The starting design is a nanobody that sits across a helix and the neighboring strands of its target, a DUF6881 domain-containing protein from Burkholderiaceae. All structures and binding outcomes here come from a predictive model, and none is measured.

Target sequence: MIYVCVRWIHAIPSEPVFIYSEIDPDNFELRKVEVCADGRMGLSDGANSDGETMLSTEPLPSLQEIATDPQFVPVEITQEEFEMMWPAALLMRRA

Starting nanobody: EVQLLESGGGEVQPGGSLRLSCAASGFTSDMTIDSWYRQAPGKQREWVSTITSGGDTGYAESVKGRFTISRDNAKNTLYLQMSSLRAEDTAVYYCAKINFWEEGGDLEIDHYWGQGTLVTVKP

The two are predicted to dock like this:
Amino acid sequence: MIYVCVRWIHAIPSEPVFIYSEIDPDNFELRKVEVCADGRMGLSDGANSDGETMLSTEPLPSLQEIATDPQFVPVEITQEEFEMMWPAALLMRRA
Amino acid sequence: EVQLLESGGGEVQPGGSLRLSCAASGFTSDMTIDSWYRQAPGKQREWVSTITSGGDTGYAESVKGRFTISRDNAKNTLYLQMSSLRAEDTAVYYCAKINFWEEGGDLEIDHYWGQGTLVTVKP
Repeated sequence: MIYVCVRWIHAIPSEPVFIYSEIDPDNFELRKVEVCADGRMGLSDGANSDGETMLSTEPLPSLQEIATDPQFVPVEITQEEFEMMWPAALLMRRA
Repeated sequence: EVQLLESGGGEVQPGGSLRLSCAASGFTSDMTIDSWYRQAPGKQREWVSTITSGGDTGYAESVKGRFTISRDNAKNTLYLQMSSLRAEDTAVYYCAKINFWEEGGDLEIDHYWGQGTLVTVKP
């Protein structure tokens, strides 16, 4: 398992500016939290979703591959940092 | 930078009560999400409760009706009032803060953990 936070640099108000991912050893997303510029959040674990945030259906590229696009700034994070975001996303849902 | 310091842990009999505190020092924005987690011996850290700056609260099912999270913004301090304590509540309790702030119009997110305070419910 690895945990990643990607800052997404853009000017689109409806798109997230931070994306937190729990990623399995085969590079598939197991859980995701998205954070918009106003602090609203979305989440998905495949079984539970807020209807706007969806897991990738494809393996994620490596952090090095993600970083080749200047729109994205990926950082590996701890499991504990990801676990802070999950209950927060439940309370701050974009519904 | 924020530092979090928990206090108020100790030994208590079943059915007893304790109040945990988490004092925050350093920069704290107006938009935060504050939480309590706990870790029992040999177990993974688990979520206990969360309070938002807007006052919304959430609780793990195992503590609903027994634990109350609150904040004192003037003291920059997070609280957990624990009542009707049980042996399974024995754990190290950690406070956590997610701090949302803007720099130059860009959202920033910081994550902080405290060092923990031990709660022991005697059998």

Residues are numbered sequentially along each chain, not by an antibody scheme. The binder's CDR1, CDR2 and framework lie along the target's helical stretch, from Glu80 to just beyond Leu91. CDR3 covers target Met84 and Met85 and reaches over to the strands, where binder Glu108 forms a salt bridge with target Arg7.

The first candidate changes histidine 111 to alanine in CDR3, an edit predicted to be harmless. Alanine keeps the contact with target Met84 but gives up the hydrogen bond and packing with target Tyr20, which suggests that these add little. The start remains the best design so far.

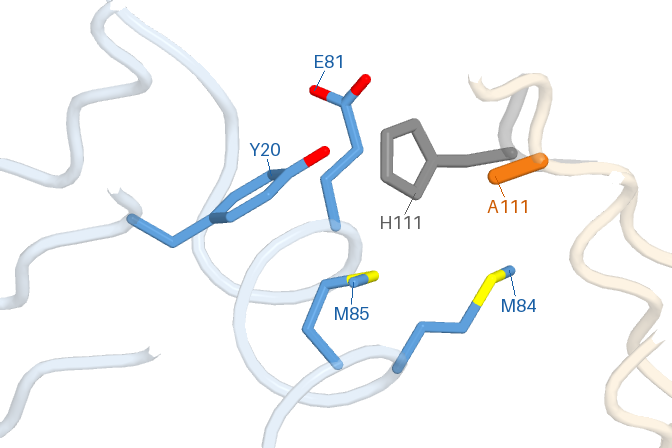
Histidine 111 to alanine near target Tyr20 and Met84, with the old side chain gray, the new one orange and target residues blue. Only one of the repeated predictions is pictured each time, with dashes for its possible hydrogen bonds; the text follows the consensus of the predictions, so the two can differ.

With isoleucine 109 changed to phenylalanine, the modelled interaction gets much weaker. Ile109 in CDR3 rests against target Phe18 and Val35, whereas the variant cannot be placed reliably. A rigid ring may be too large for this spot on the strands.

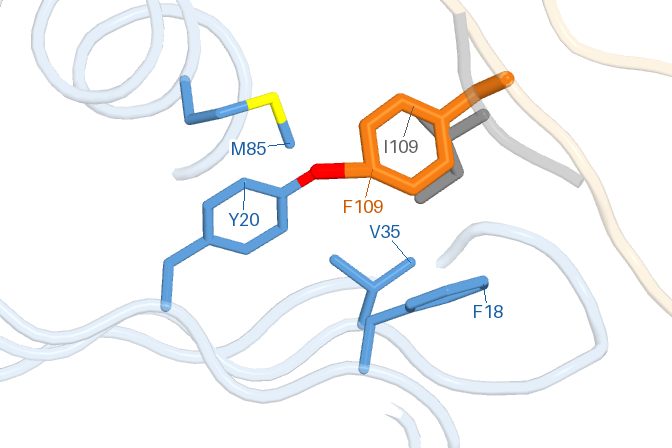
Isoleucine 109 to phenylalanine, with target Phe18, Tyr20, Val35 and Met85.

Histidine 111 to phenylalanine is favored by the calculation. The new ring cannot hydrogen bond to target Tyr20, but it still lies against Tyr20 and Met84 and also reaches Glu81 and Met85. Binder Tyr37 gains packing with target Met84 and a hydrogen bond to its backbone. The broader coverage probably explains the gain, and this becomes the best design so far.

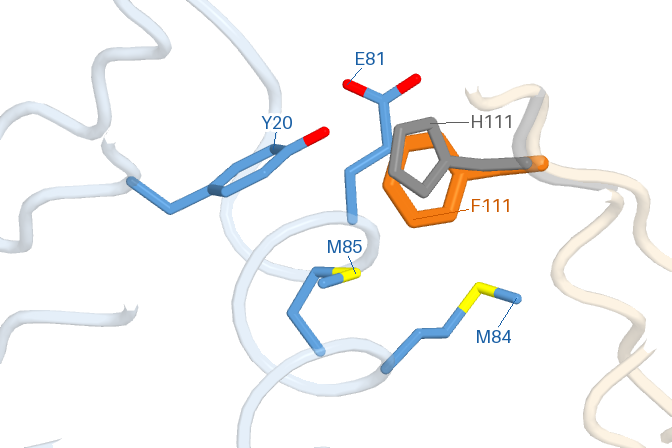
Histidine 111 to phenylalanine, with target Tyr20, Glu81, Met84 and Met85.

Glycine 54 to serine together with tryptophan 101 to tyrosine leaves the prediction essentially unchanged. Neither position, in CDR2 and CDR3 respectively, holds a steady contact with the target before or after. The edits are not kept.

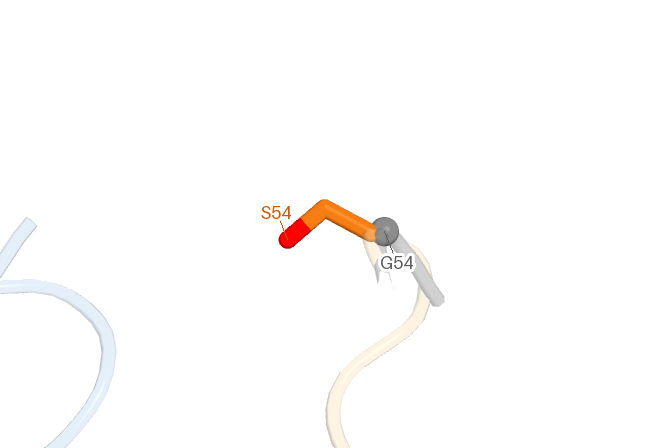
Glycine 54 to serine, with no target residue near enough to draw.

Phenylalanine 111 to tryptophan is predicted to be very harmful. Phenylalanine fits among target Tyr20, Glu81, Met84 and Met85, but with tryptophan no dependable binding arrangement emerges. The double ring likely exceeds the available room.

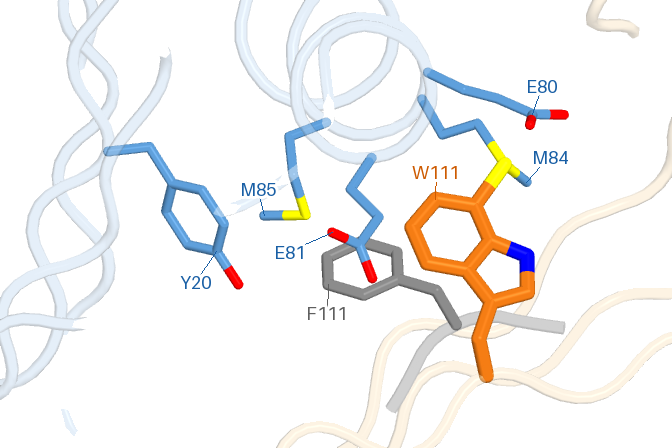
Phenylalanine 111 to tryptophan, with target Tyr20, Glu81, Met84 and Met85.

Combining threonine 52 to tyrosine with lysine 97 to phenylalanine makes the modelled interaction far weaker. Thr52 in CDR2 lies against target Leu91 and Met92, while Lys97 in CDR3 only grazes Met84. With both rings added, the binder's placement is uncertain. Crowding is plausible, though either edit could be responsible.

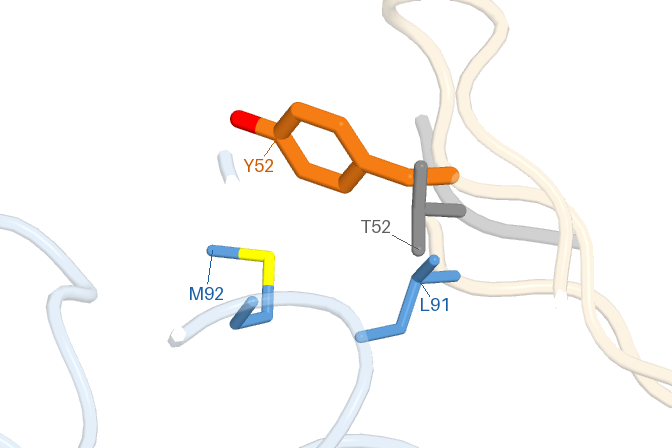
Threonine 52 to tyrosine, with target Leu91 and Met92.

Tyrosine 112 to phenylalanine is neutral in the calculation. Either ring at this CDR3 position merely brushes target Met84. Binder Tyr37 loses its hydrogen bond to the Met84 backbone at no evident cost, and Tyr112 stays.

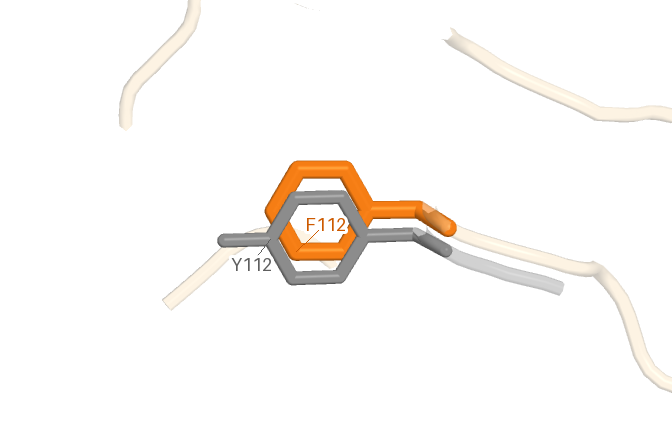
Tyrosine 112 to phenylalanine, with no target residue close enough to show.

The next candidate pairs leucine 107 to glutamine with isoleucine 109 to tyrosine, and the calculation strongly disfavors it. Leu107 in CDR3 contacts target Phe18 and Ala37 and hydrogen bonds through its backbone to Arg7, while binder Ile109 meets target Phe18 and Val35. The variant has no trustworthy fit. Added polarity and bulk may both disturb this hydrophobic patch, but their effects are not separated.

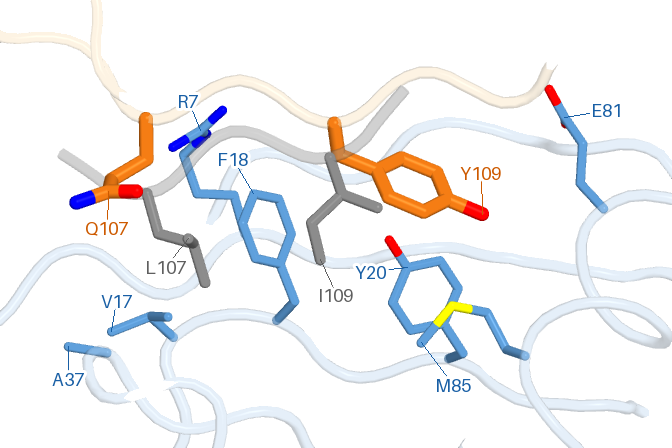
Leucine 107 to glutamine and isoleucine 109 to tyrosine, laid onto the earlier pose near target Arg7, Phe18 and Ala37.

Changing aspartate 30 to serine is predicted to be harmless. Neither side chain at this CDR1 position engages the target consistently, so the charge seems unimportant. The best design so far still carries only the Phe111 edit.

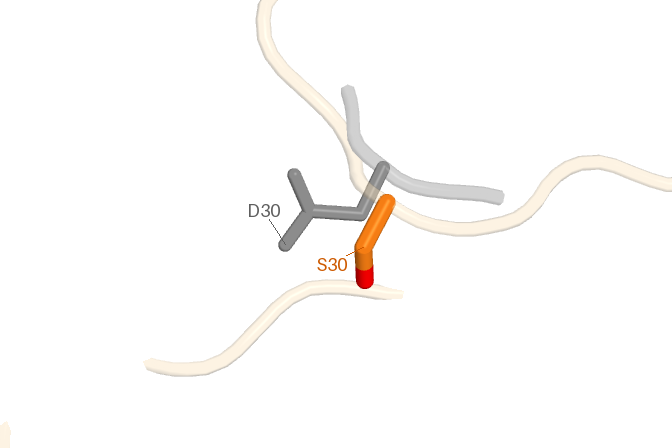
Aspartate 30 to serine, with no target residue within drawing distance.

When isoleucine 33 to valine is combined with phenylalanine 111 to glutamate, the modelled interaction gets stronger. Val33 in CDR1 keeps target Ala88 but loses Met92. Binder Glu111 lies along target Glu81, Met84 and Met85, losing Tyr20 and bringing its negative charge close to that of Glu81. Binder Phe100 also loosens from target Met41. These contacts do not explain the gain, and neither edit can take the credit alone. Both are carried forward.

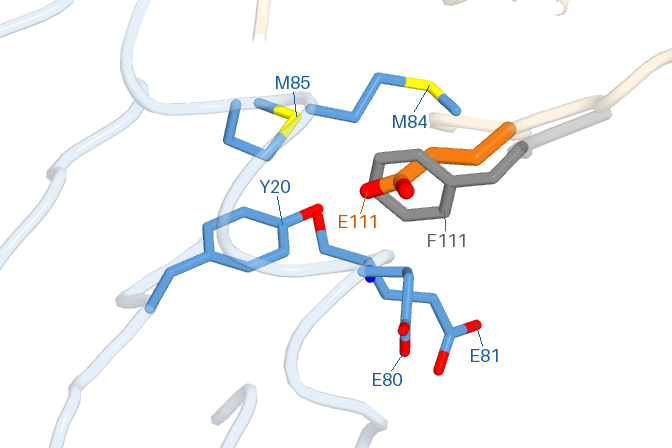
Phenylalanine 111 to glutamate, with target Tyr20, Glu81, Met84 and Met85.

Alanine 96 to valine is disfavored by the calculation. Both residues, at the base of CDR3, touch target Met84, and binder Phe100 even regains its packing with target Met41. The branched side chain may be too bulky to let Met84 settle comfortably.

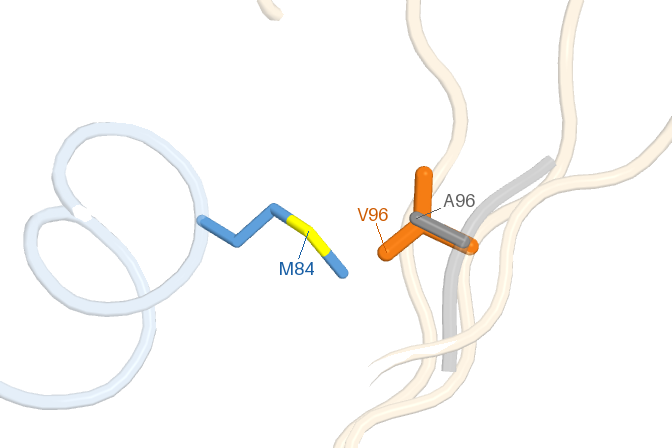
Alanine 96 to valine, with target Met84.

Threonine 50 to proline plus phenylalanine 100 to aspartate is predicted to be very harmful. Thr50 in CDR2 rests on target Leu91, and binder Phe100 skims target Val35 and Met41, but the variant cannot be positioned with confidence. Proline might distort the backbone, or aspartate might put a charge against a nonpolar surface.

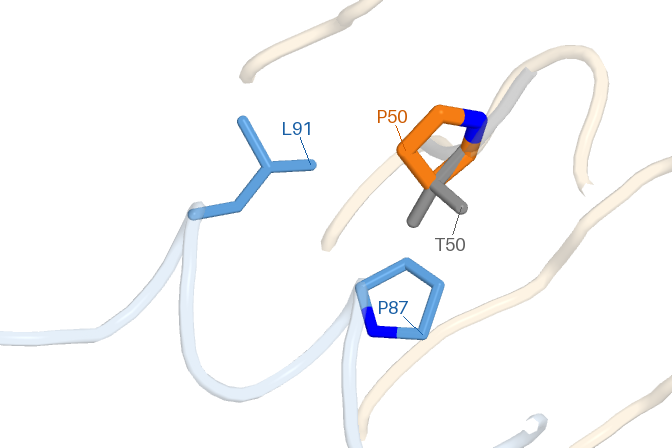
Threonine 50 to proline, laid onto the earlier pose near target Pro87 and Leu91.

Editing glutamate 111 to valine weakens the modelled interaction. Valine removes the like-charge pairing with target Glu81, but it touches only Met84, giving up Glu81 and Met85. Reach appears to matter more here than avoiding repulsion, and Glu111 stays.

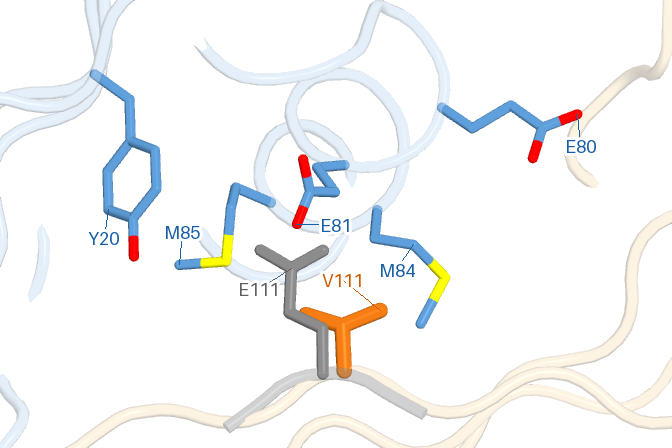
Glutamate 111 to valine, with target Glu81, Met84 and Met85.

Phenylalanine 100 to leucine is predicted to be helpful. Leucine, like the ring it replaces, makes only light contact with target Val35 and Met41, and it also brushes Gly39. Elsewhere, binder Met31 now meets target Met92, and binder Ile109 meets target Tyr20. The smaller side chain may let the loops seat better. This candidate becomes the best design so far.

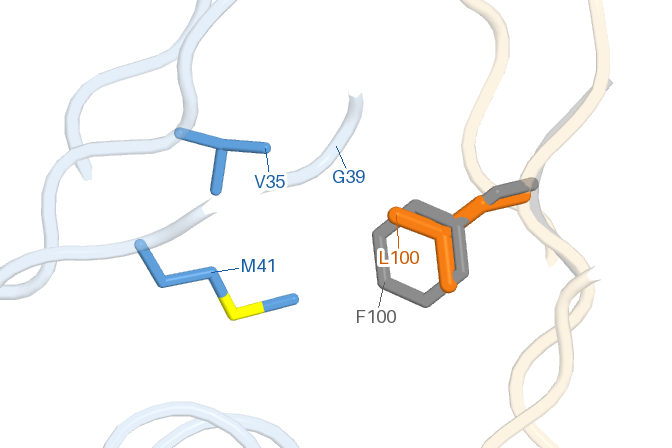
Phenylalanine 100 to leucine, with target Val35, Gly39 and Met41.

Aspartate 56 to serine with leucine 100 to isoleucine makes no real difference to the calculation. Position 56 in CDR2 grazes target Leu91 either way, and binder Ile100 trades a faint contact with target Val35 for one with Met92. Neither edit is kept.

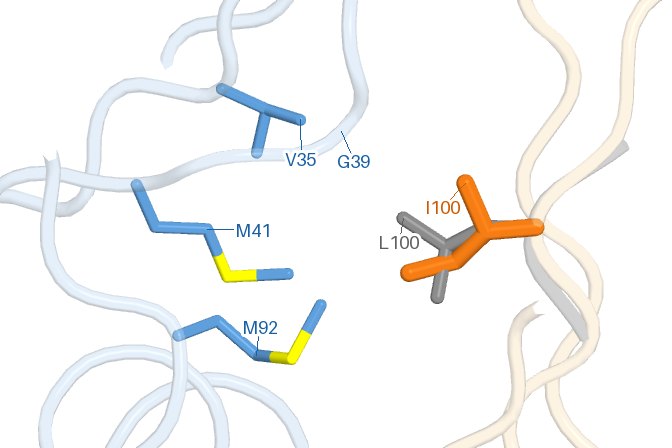
Leucine 100 to isoleucine, with target Val35, Gly39, Met41 and Met92.

After leucine 100 to methionine, the modelled interaction is about as strong as before. Methionine presses more closely on target Met41, but binder Ile109 loses target Tyr20 and Met85. The changes may offset each other, and Leu100 stays.

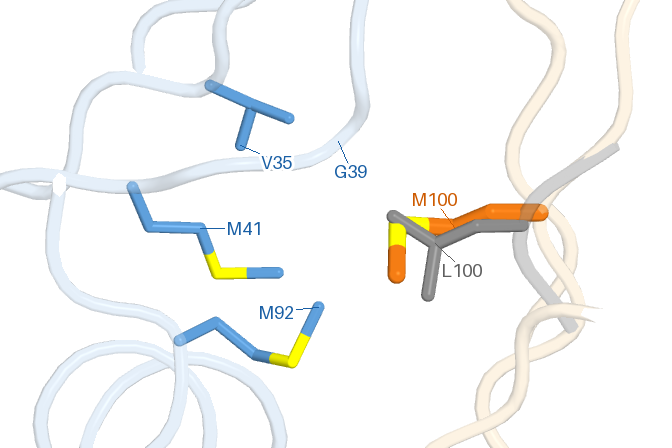
Leucine 100 to methionine, with target Val35, Gly39, Met41 and Met92.

A candidate with isoleucine 98 to tryptophan and leucine 100 to glutamine is strongly disfavored by the calculation. Ile98 in CDR3 sits against target Met84 and Met85, whereas binder Leu100 makes only glancing contacts. The variant finds no convincing placement, and the pair alone cannot show which edit is responsible.

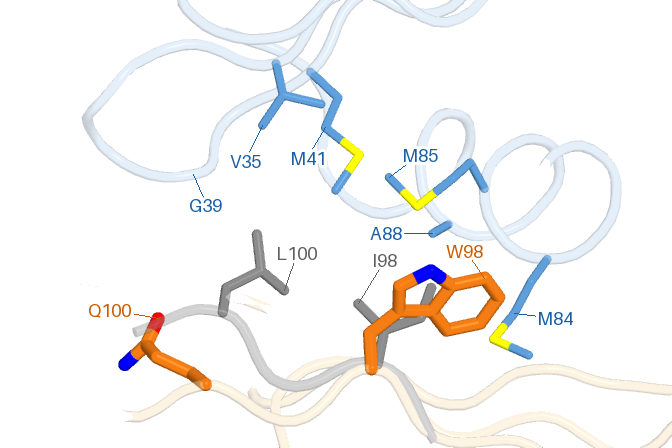
Isoleucine 98 to tryptophan and leucine 100 to glutamine, laid onto the earlier pose near target Met41, Met84 and Met85.

Isoleucine 98 to tryptophan on its own is also predicted to be very harmful. The fit against target Met84 and Met85 again gives way to an uncertain arrangement, probably because the large ring has no room beside the helix. This edit suffices to account for the previous result, leaving the effect of Gln100 unknown.

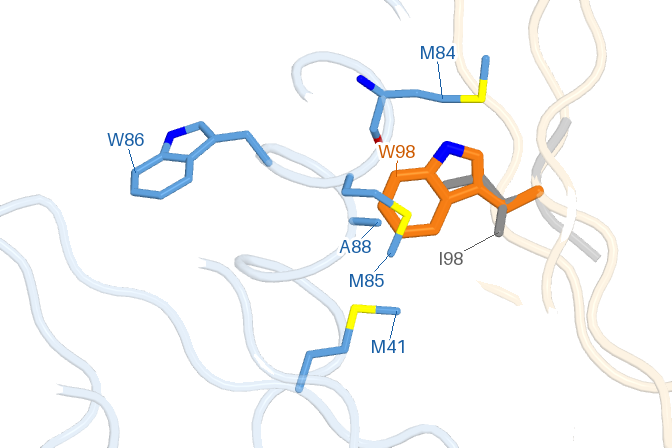
Isoleucine 98 to tryptophan, with target Met41, Met84, Met85 and Ala88.

The best design overall carries isoleucine 33 to valine, phenylalanine 100 to leucine and histidine 111 to glutamate. The calculation strongly favors it over the start and predicts its interface with confidence.

Final nanobody: EVQLLESGGGEVQPGGSLRLSCAASGFTSDMTVDSWYRQAPGKQREWVSTITSGGDTGYAESVKGRFTISRDNAKNTLYLQMSSLRAEDTAVYYCAKINLWEEGGDLEIDEYWGQGTLVTVKP

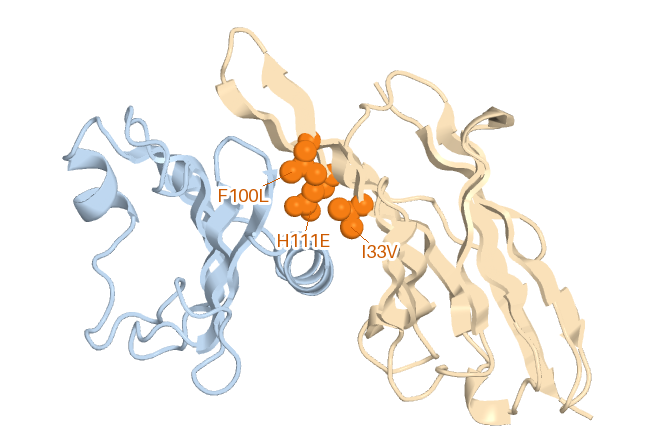
The whole final complex, with the target pale blue, the binder pale orange and side chains that differ from the start as orange spheres.

For this target, the predictions favor a largely hydrophobic binder surface with modestly sized side chains at its center. Binder Ala96, Ile98, Glu111 and Trp113 gather around target Met84, while binder Met31, Val33, Trp47, Thr50 and Thr52 cover target Pro87, Ala88, Leu91 and Met92. On the strands, binder Leu107 and Ile109 cover the patch around target Phe18. The polar links from binder Glu108 to target Arg7 and from binder Tyr37 to the target's Glu83 backbone persist, though no edit tests them directly.

The calculation prefers small alanine at binder position 96 and isoleucine over a ring at 98 and 109. At 100 it favors a nonaromatic hydrophobic residue such as leucine or methionine. Position 111 does best with a side chain that reaches target Glu81 and Met85, as phenylalanine and glutamate do, without needing a hydrogen bond to Tyr20. The edits tried at 30, 54, 56, 101 and 112 make little predicted difference. The main thing to avoid is extra bulk where the fit is already close: valine at 96 and, above all, phenylalanine at 109 or tryptophan at 98 or 111.